The target was a phBC6A51 family helix-turn-helix protein from Bacillaceae.

Target sequence: MAEITLSELKARLSADQLRAAELLVANDYAGKAKKSYQEISDELGMSVRTLYNWRQEPDFIRYCAWISETKLDAF

Starting nanobody, numbered sequentially along the chain: QVQLVESGGGLVQAGGSLRLSCAASGSISDFLIVGWYRQAPGKQRELVAVIISGTRTNYADSVEGRSTISSDNAKNTVYLQLSSLKPEDTAVYYCNAHVFPFLVDDDKYNYWGQGTQVTVSS

In silico complex, binder last:
Amino acid sequence: MAEITLSELKARLSADQLRAAELLVANDYAGKAKKSYQEISDELGMSVRTLYNWRQEPDFIRYCAWISETKLDAF
Amino acid sequence: QVQLVESGGGLVQAGGSLRLSCAASGSISDFLIVGWYRQAPGKQRELVAVIISGTRTNYADSVEGRSTISSDNAKNTVYLQLSSLKPEDTAVYYCNAHVFPFLVDDDKYNYWGQGTQVTVSS
């Protein structure tokens, strides 16, 4: 099975999903300066329930993993 | 394409200070996350500090209180100020930058520098 490219994965997600994933992943690096999901959803102009729902969707999860560069030893 | 060049390393006595620089060839305002990592001989690479969207910062426990990460967008440079240096801070220090992947149409969004050596003598 051919691996999905970044371009293909991004095409399967909305612009709002892409931006949300980036903010969520960056937030994981923030330590004590982490924003709540409510704060992030407010920044994006959407409900916090929408973020929780996207967190369960496979393509969204895959994109988050991709942009985090899930390097086991980064922390 | 982004190139990252670290500088500012060297030999310093314990208790001393250094400022490391990470100069980017592209626009640093496009960086989502910029981090400093270090690797001592025989050890795994570890995070030292990150700056997120040029604003929020986070530090490893081992350097919290004695390090400051900051950015200068005019110079396309991120700095790591280290103070109260200890021999255990001896390592090669690497800069890492993540561009905003939403804005990039290719698979290259994560960049590493070649490293700068910091040696702290007792």
């Amino acid at each position: 099975m051919a691996e999905i490219t970044l371009s293909e994965l991004k095409a399967r997600l909305s612009a709002d999903q892409l931006r949300a994933a980036e903010l969520l992943v960056a937030n994981d690096y923030a330590g004590k300066a982490k924003k709540s999901y409510q704060e992030i959803s407010d920044e994006l102009g959407m409900s916090v329930r929408t973020l929780y729902n996207w967190r369960q969707e496979p393509d969204f999860i895959r994109y988050c993993a991709w942009i985090s560069e899930t390097k086991l030893d980064a922390f | 394409q982004v190139q990252l060049v670290e500088s500012g390393g060297g030999l310093v006595q314990a208790g001393g200070s250094l400022r490391l620089s990470c100069a980017a060839s592209g626009s640093i305002s496009d960086f989502l996350i910029v981090g400093w990592y270090r690797q001592a001989p025989g050890k795994q690479r570890e995070l030292v500090a990150v700056i997120i969207s040029g604003t929020r910062t986070n530090y490893a426990d081992s350097v919290e209180g004695r390090s400051t990460i900051s950015s200068d967008n005019a110079k396309n440079t991120v700095y790591l100020q280290l103070s109260s240096l200890k021999p255990e801070d001896t390592a090669v220090y690497y800069c890492n930058a993540h561009v905003f992947p939403f804005l990039v149409d290719d698979d290259k969004y994560n960049y590493w520098g070649q490293g700068t050596q910091v040696t702290v003598s007792s």

All structures and effects on binding described here were computed predictions, not measurements.

## Mutant 1: position 96

With the binder's asparagine 96 changed to glutamine, the complex was likely no different in strength from the baseline, the starting nanobody. Neither had a reliable pose in which to examine this CDR3 residue.

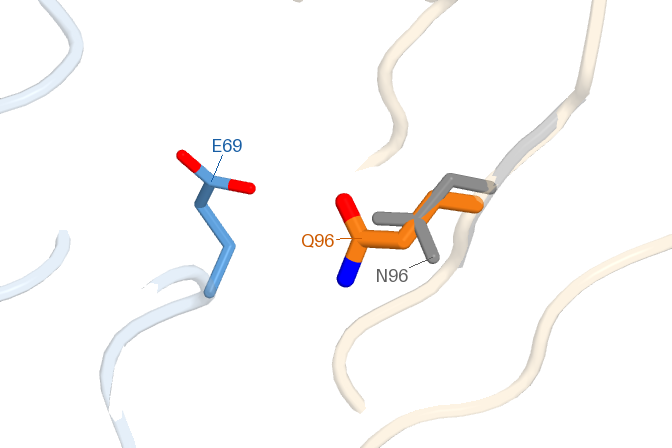
Asparagine 96 to glutamine near target Glu69, with the old side chain gray, the new one orange and the target's residues blue. The close-ups each come from a single predicted structure, whose polar contacts are dashed; the description keeps to bonds found in a majority of the models.

## Mutant 2: position 55

Threonine 55 to serine, in CDR2, seemed not to matter for predicted binding. It removed only a methyl group, and the pose stayed uncertain.

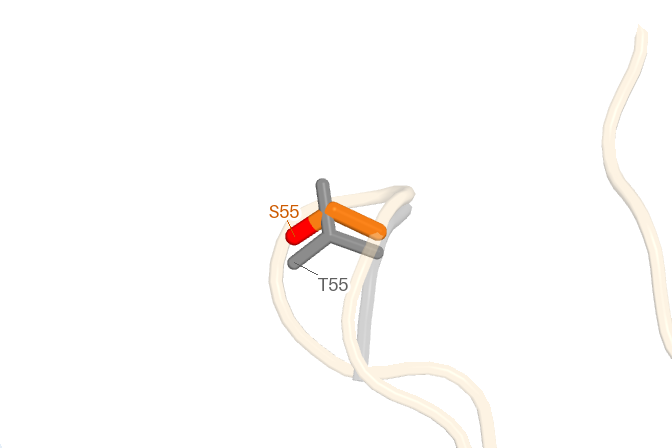
Threonine 55 to serine, with no target residue close enough to draw.

## Mutant 3: position 56

In the arginine 56 to tyrosine mutant, predicted binding was weaker than in the baseline. CDR2 lost a positive charge, but no trustworthy pose showed why that might matter.

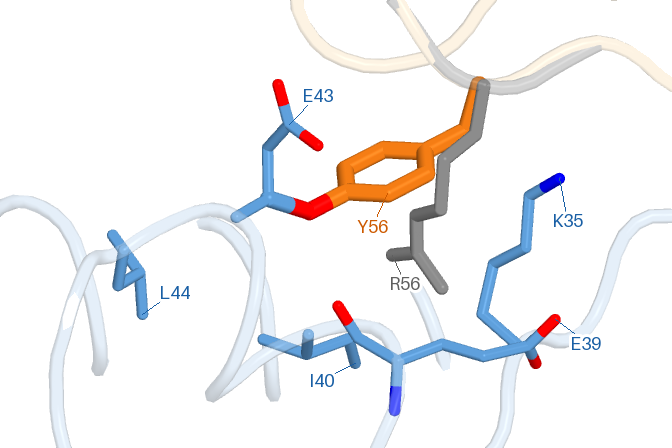
Arginine 56 to tyrosine, with the old binder laid onto the new pose near target Lys35, Glu39, Ile40, Glu43 and Leu44.

## Mutant 4: position 58

The complex bearing asparagine 58 to leucine was likely looser than the baseline's. Leucine removed a hydrogen-bonding amide from CDR2, though the uncertain pose left the cause open.

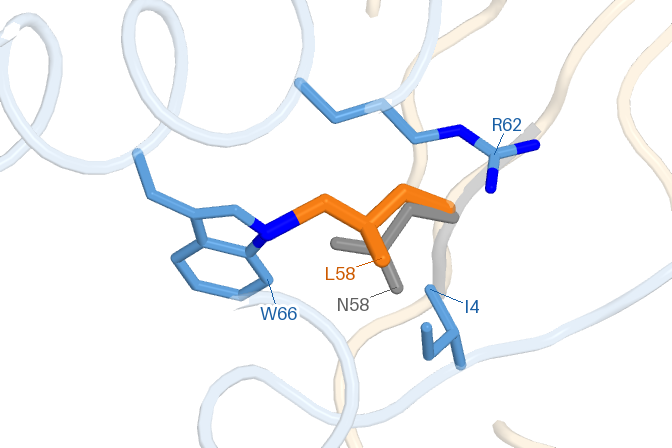
Asparagine 58 to leucine, with the old binder laid onto the new pose near target Ile4, Arg62 and Trp66.

## Mutant 5: positions 52, 102 and 109

Together, isoleucine 52 to arginine, phenylalanine 102 to tryptophan and tyrosine 109 to arginine seemed to hurt predicted binding. No dependable pose emerged, and no single substitution could be blamed.

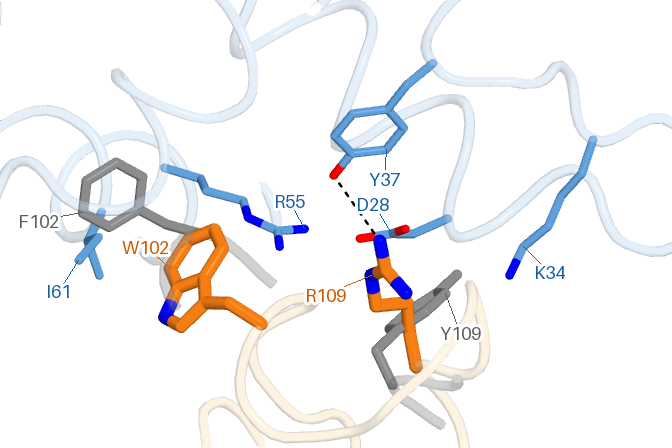
Phenylalanine 102 to tryptophan and tyrosine 109 to arginine, with the old binder laid onto the new pose near target Asp28, Lys34, Tyr37, Arg55 and Ile61.

## Mutant 6: position 105

With aspartate 105 changed to glutamate, modelled binding was about as strong as before. This CDR3 substitution kept the charge and left the pose unresolved, so the starting nanobody remained the baseline.

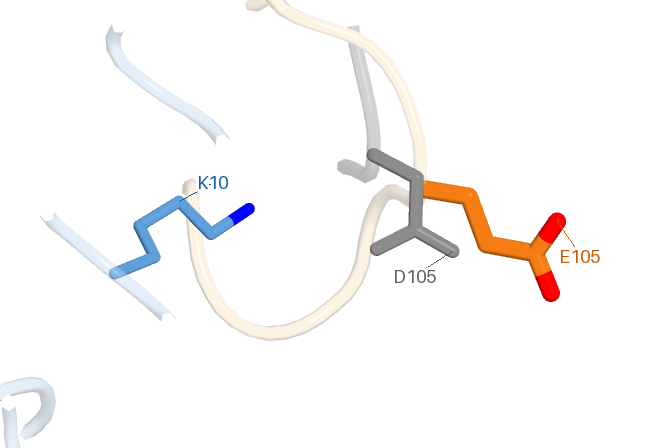
Aspartate 105 to glutamate near target Lys10.

## Mutant 7: position 102

The binder bearing phenylalanine 102 to serine likely formed a tighter complex, and it became the baseline. A confident pose appeared for the first time. In CDR3, Ser102 rested against target Leu18 and hydrogen-bonded to target Glu22 through both backbone and side chain. A small hydroxyl group probably suited this carboxylate better than a bulky ring that could offer it no such bond.

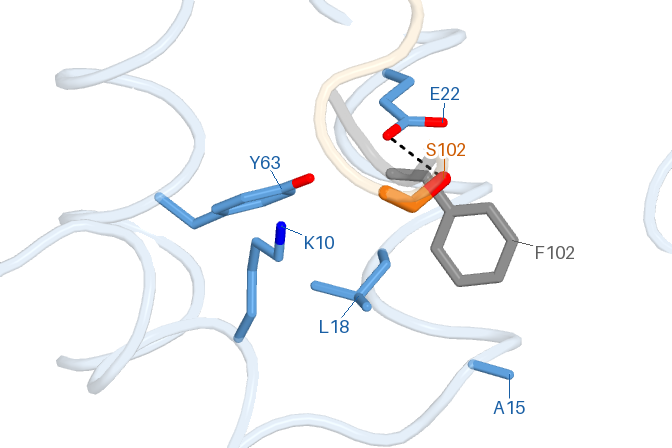
Phenylalanine 102 to serine among target Lys10, Ala15, Leu18, Glu22 and Tyr63.

## Mutant 8: positions 96, 100 and 110

Asparagine 96 to glutamine, phenylalanine 100 to proline and asparagine 110 to valine jointly seemed to help predicted binding, and all were carried forward.

Gln96 grazed target Thr70, where asparagine had made no lasting contact. Pro100 only brushed target Glu22, against which phenylalanine had packed. Val110 kept the packing on target Thr70 but gave up asparagine's contact with Lys71 and its hydrogen bonds to the backbone of both. Meanwhile, target Phe75 moved from the binder's Arg45, Tyr94 and Trp112 to its Leu47, Val50 and Asn58.

This new seat for Phe75, or a loop stiffened by proline, may have outweighed the losses. The credit could not be divided, although Gln96 alone had earlier made no apparent difference.

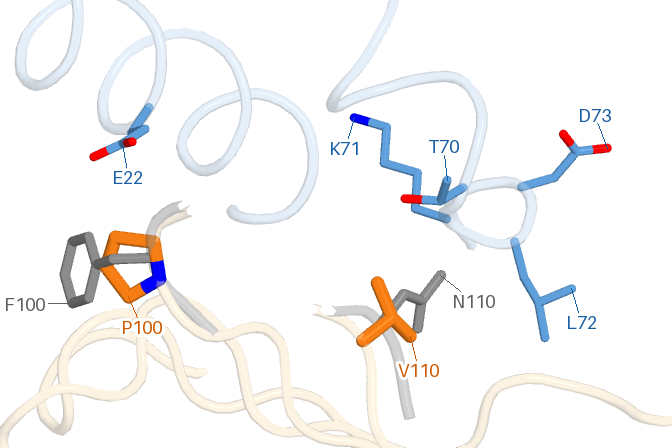
Asparagine 110 to valine and phenylalanine 100 to proline near target Glu22, Thr70, Lys71, Leu72 and Asp73.

## Mutant 9: position 52

In the isoleucine 52 to tyrosine mutant, predicted binding was far weaker than in the baseline. Ile52, in CDR2, had nestled against target Ala26, Tyr29 and Ala30, and with tyrosine the pose became unreliable. Alanines let a partner approach a helix closely, so there was probably little room for a long aromatic side chain.

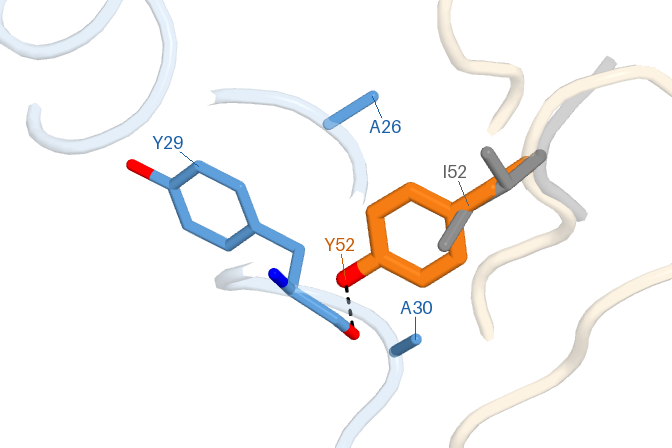
Isoleucine 52 to tyrosine beside target Ala26, Tyr29 and Ala30.

## Mutant 10: positions 33, 59 and 107

The complex bearing isoleucine 33 to methionine, tyrosine 59 to arginine and aspartate 107 to asparagine was likely tighter, making this the next baseline.

Met33, in CDR1, kept isoleucine's contacts with target Ala26 and Tyr29 and also reached Leu72. Arg59, like the tyrosine before it, merely skimmed target Phe75. Asp107 had lightly touched target Thr5, Leu6 and Ser7, whereas Asn107 packed against Leu6 and hydrogen-bonded to Ser7 and Lys10. The binder's Pro100 also settled against target Glu22. An amide can both donate and accept hydrogen bonds, which made Asn107 a plausible contributor, but it was not tested alone.

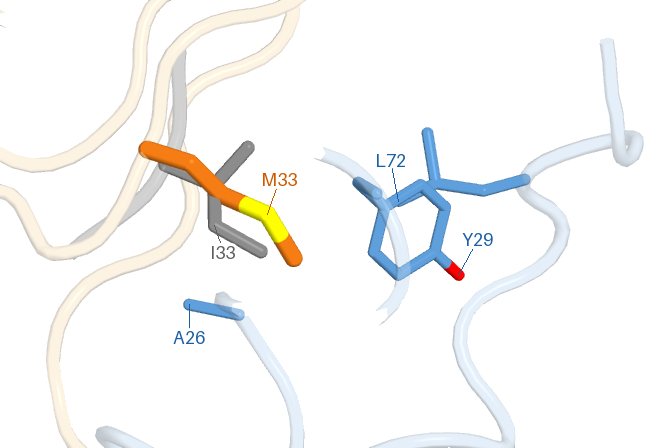
Isoleucine 33 to methionine beside target Ala26, Tyr29 and Leu72.

## Mutant 11: position 98

Histidine 98 to threonine seemed to help predicted binding and joined the baseline. In CDR3, histidine had made glancing contact with target Ile67 and Thr70, and threonine did the same with Lys71. These faint contacts did not explain the gain.

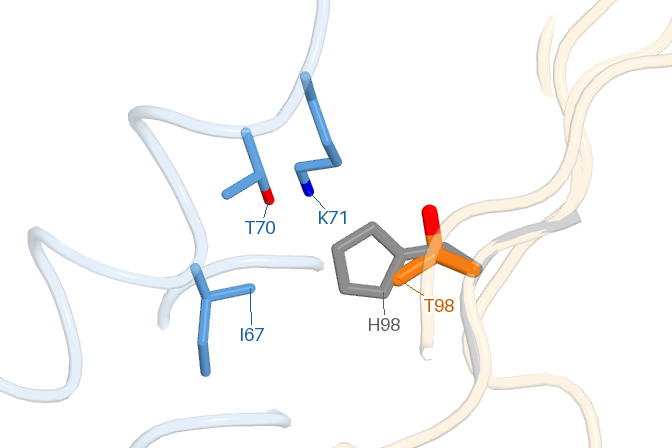
Histidine 98 to threonine near target Ile67, Thr70 and Lys71.

## Mutant 12: position 55

When threonine 55 to serine was tried in this background, modelled binding was about as strong as the baseline's, and threonine was kept. Neither residue touched the target consistently, so the methyl group presumably had little to contribute.

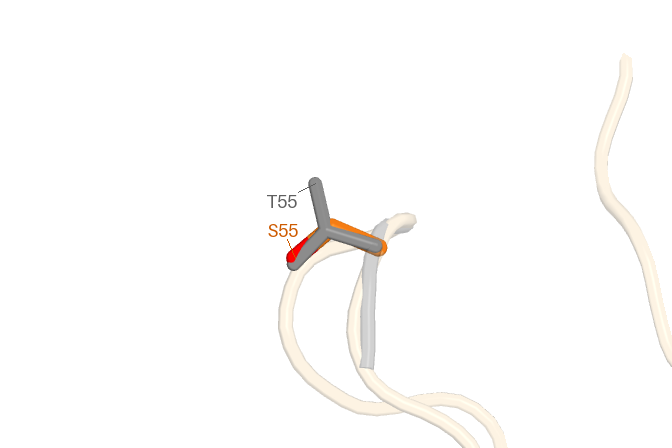
Threonine 55 to serine, again with no target residue near enough to draw.

## Mutant 13: position 30

The complex bearing aspartate 30 to asparagine was likely no different in strength, and the baseline stood. Neither side chain made steady contact from this CDR1 position. Elsewhere, the binder's Trp112 gained a contact with target Ala74 while its Leu47 lost one with Phe75, with no evident net effect.

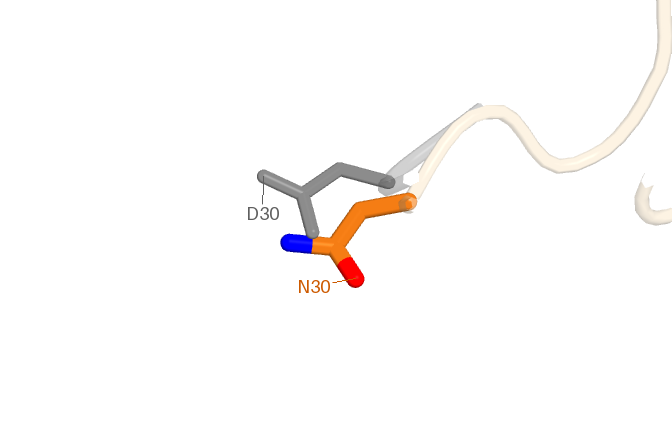
Aspartate 30 to asparagine, with no target residue close enough to draw.

## Mutant 14: position 109

Tyrosine 109 to lysine seemed to hurt predicted binding badly. In CDR3, tyrosine had packed against target Leu6 and Thr70 and hydrogen-bonded to Thr70. Lysine kept the Thr70 interactions and reached target Trp66 and Ile67, but it left Leu6, and the binder's Asn107 lost its hydrogen bonds to target Ser7 and Lys10. The ring probably helped hold the loop against the target's first helix, which a flexible, charged chain could not do despite its new contacts.

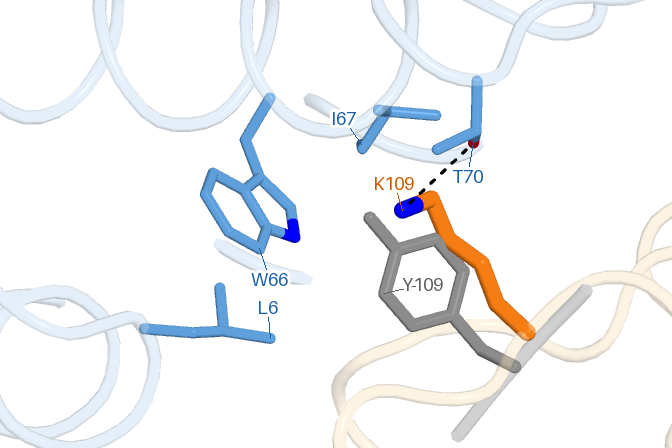
Tyrosine 109 to lysine among target Leu6, Trp66, Ile67 and Thr70.

## Mutant 15: positions 52, 101 and 102

With isoleucine 52 to aspartate, proline 101 to tyrosine and serine 102 to alanine, predicted binding was far weaker than in the baseline. No reliable pose remained.

Aspartate put a charge where Ile52 had met the largely nonpolar target Ala26, Tyr29 and Ala30. Tyrosine added bulk where Pro101 had fitted against target Glu22, Tyr63 and Ile67, with a backbone hydrogen bond to Lys10. Alanine removed the hydroxyl that Ser102 had offered target Glu22. Any of these could have contributed.

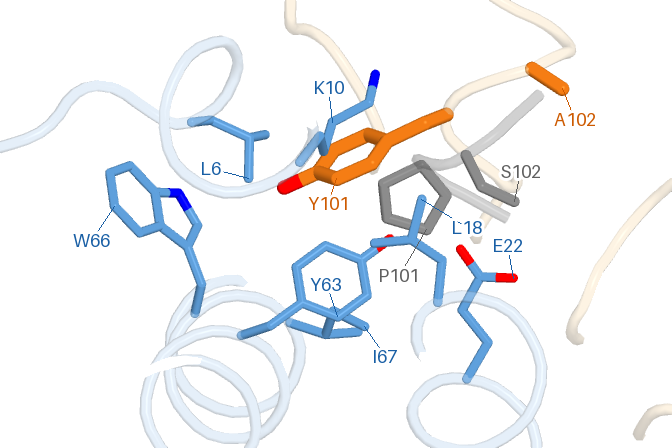
Proline 101 to tyrosine and serine 102 to alanine, with the mutant laid onto the earlier pose near target Leu6, Lys10, Leu18, Glu22, Tyr63, Trp66 and Ile67.

## Mutant 16: position 33

Returning methionine 33 to isoleucine likely left the complex about as tight, and methionine stayed. Both residues packed against target Ala26, Tyr29 and Lys71, and the binder's Val50 gained a contact with Tyr29. Either hydrophobic side chain apparently served, suggesting that the gain in mutant 10 owed more to its other substitutions.

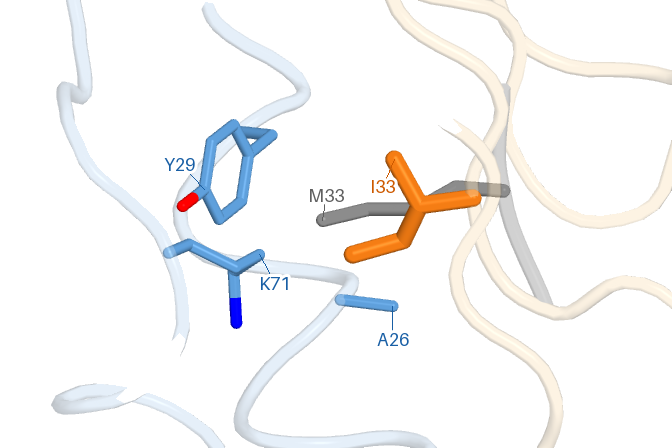
Methionine 33 to isoleucine beside target Ala26, Tyr29 and Lys71.

## Mutant 17: positions 32, 50 and 110

Leucine 32 to isoleucine, valine 50 to isoleucine and valine 110 to tyrosine together seemed to hurt predicted binding severely.

Ile32 kept leucine's contact with target Glu22 but lost Ala26. Ile50 leaned on target Tyr29 instead of Phe75, and Tyr110 brushed target Ala74 where valine had brushed Thr70. Target Phe75 also left the binder's Leu47 and returned to Arg45 and Tyr94, largely undoing the shift in mutant 8. This rearrangement may have been costly, and a new hydrogen bond from the binder's Tyr109 to the backbone of target Trp66 did not compensate. No substitution could be singled out.

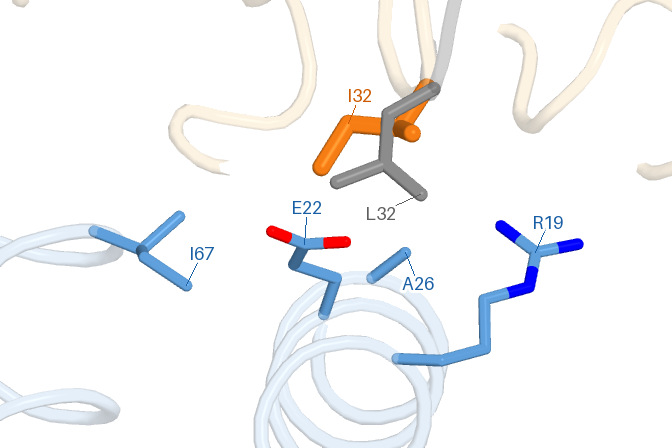
Leucine 32 to isoleucine near target Arg19, Glu22, Ala26 and Ile67.

## What the predictions favored

The best design was mutant 11, with a confident pose and far stronger predicted binding than the starting nanobody. It carried Met33, Arg59, Gln96, Thr98, Pro100, Ser102, Asn107 and Val110.

Final sequence: QVQLVESGGGLVQAGGSLRLSCAASGSISDFLMVGWYRQAPGKQRELVAVIISGTRTNRADSVEGRSTISSDNAKNTVYLQLSSLKPEDTAVYYCQATVPPSLVDDNKYVYWGQGTQVTVSS

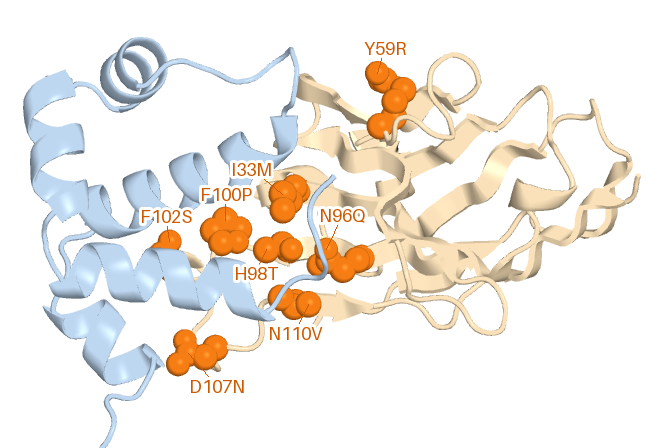
The final complex, with the target pale blue, the binder pale orange and side chains that differ from the start as orange spheres.

In CDR3, the predictions favored a small hydrogen-bond donor at 102 facing target Glu22, beside compact prolines at 100 and 101. They also favored an aromatic residue at 109 spanning target Leu6 and Thr70, and were consistent with a neutral amide at 107 bonding to target Ser7 and Lys10. Threonine was preferred to histidine at 98, for unclear reasons.

The target's Ala26, Tyr29 and Ala30 patch suited aliphatic side chains: leucine at 32, methionine or isoleucine at 33, and isoleucine at 52. Target Phe75 was best seated against the binder's Leu47, Val50, Asn58 and Ala60. At the edge, the binder's Arg56 hydrogen-bonded to target Asn27 and the Ala33 backbone despite the like charge of nearby Lys35, and its Asn58 bonded to the target's Tyr29 backbone.

Conservative substitutions at 30 and 55 were predicted to matter little. The predictions argued against tyrosine at 52 or 56, leucine at 58, phenylalanine at 102 and lysine at 109. Less firmly, since these came in combinations, they also disfavored a charge at 52, bulk at 101 and changes that drew target Phe75 away from the binder's Leu47 and Val50.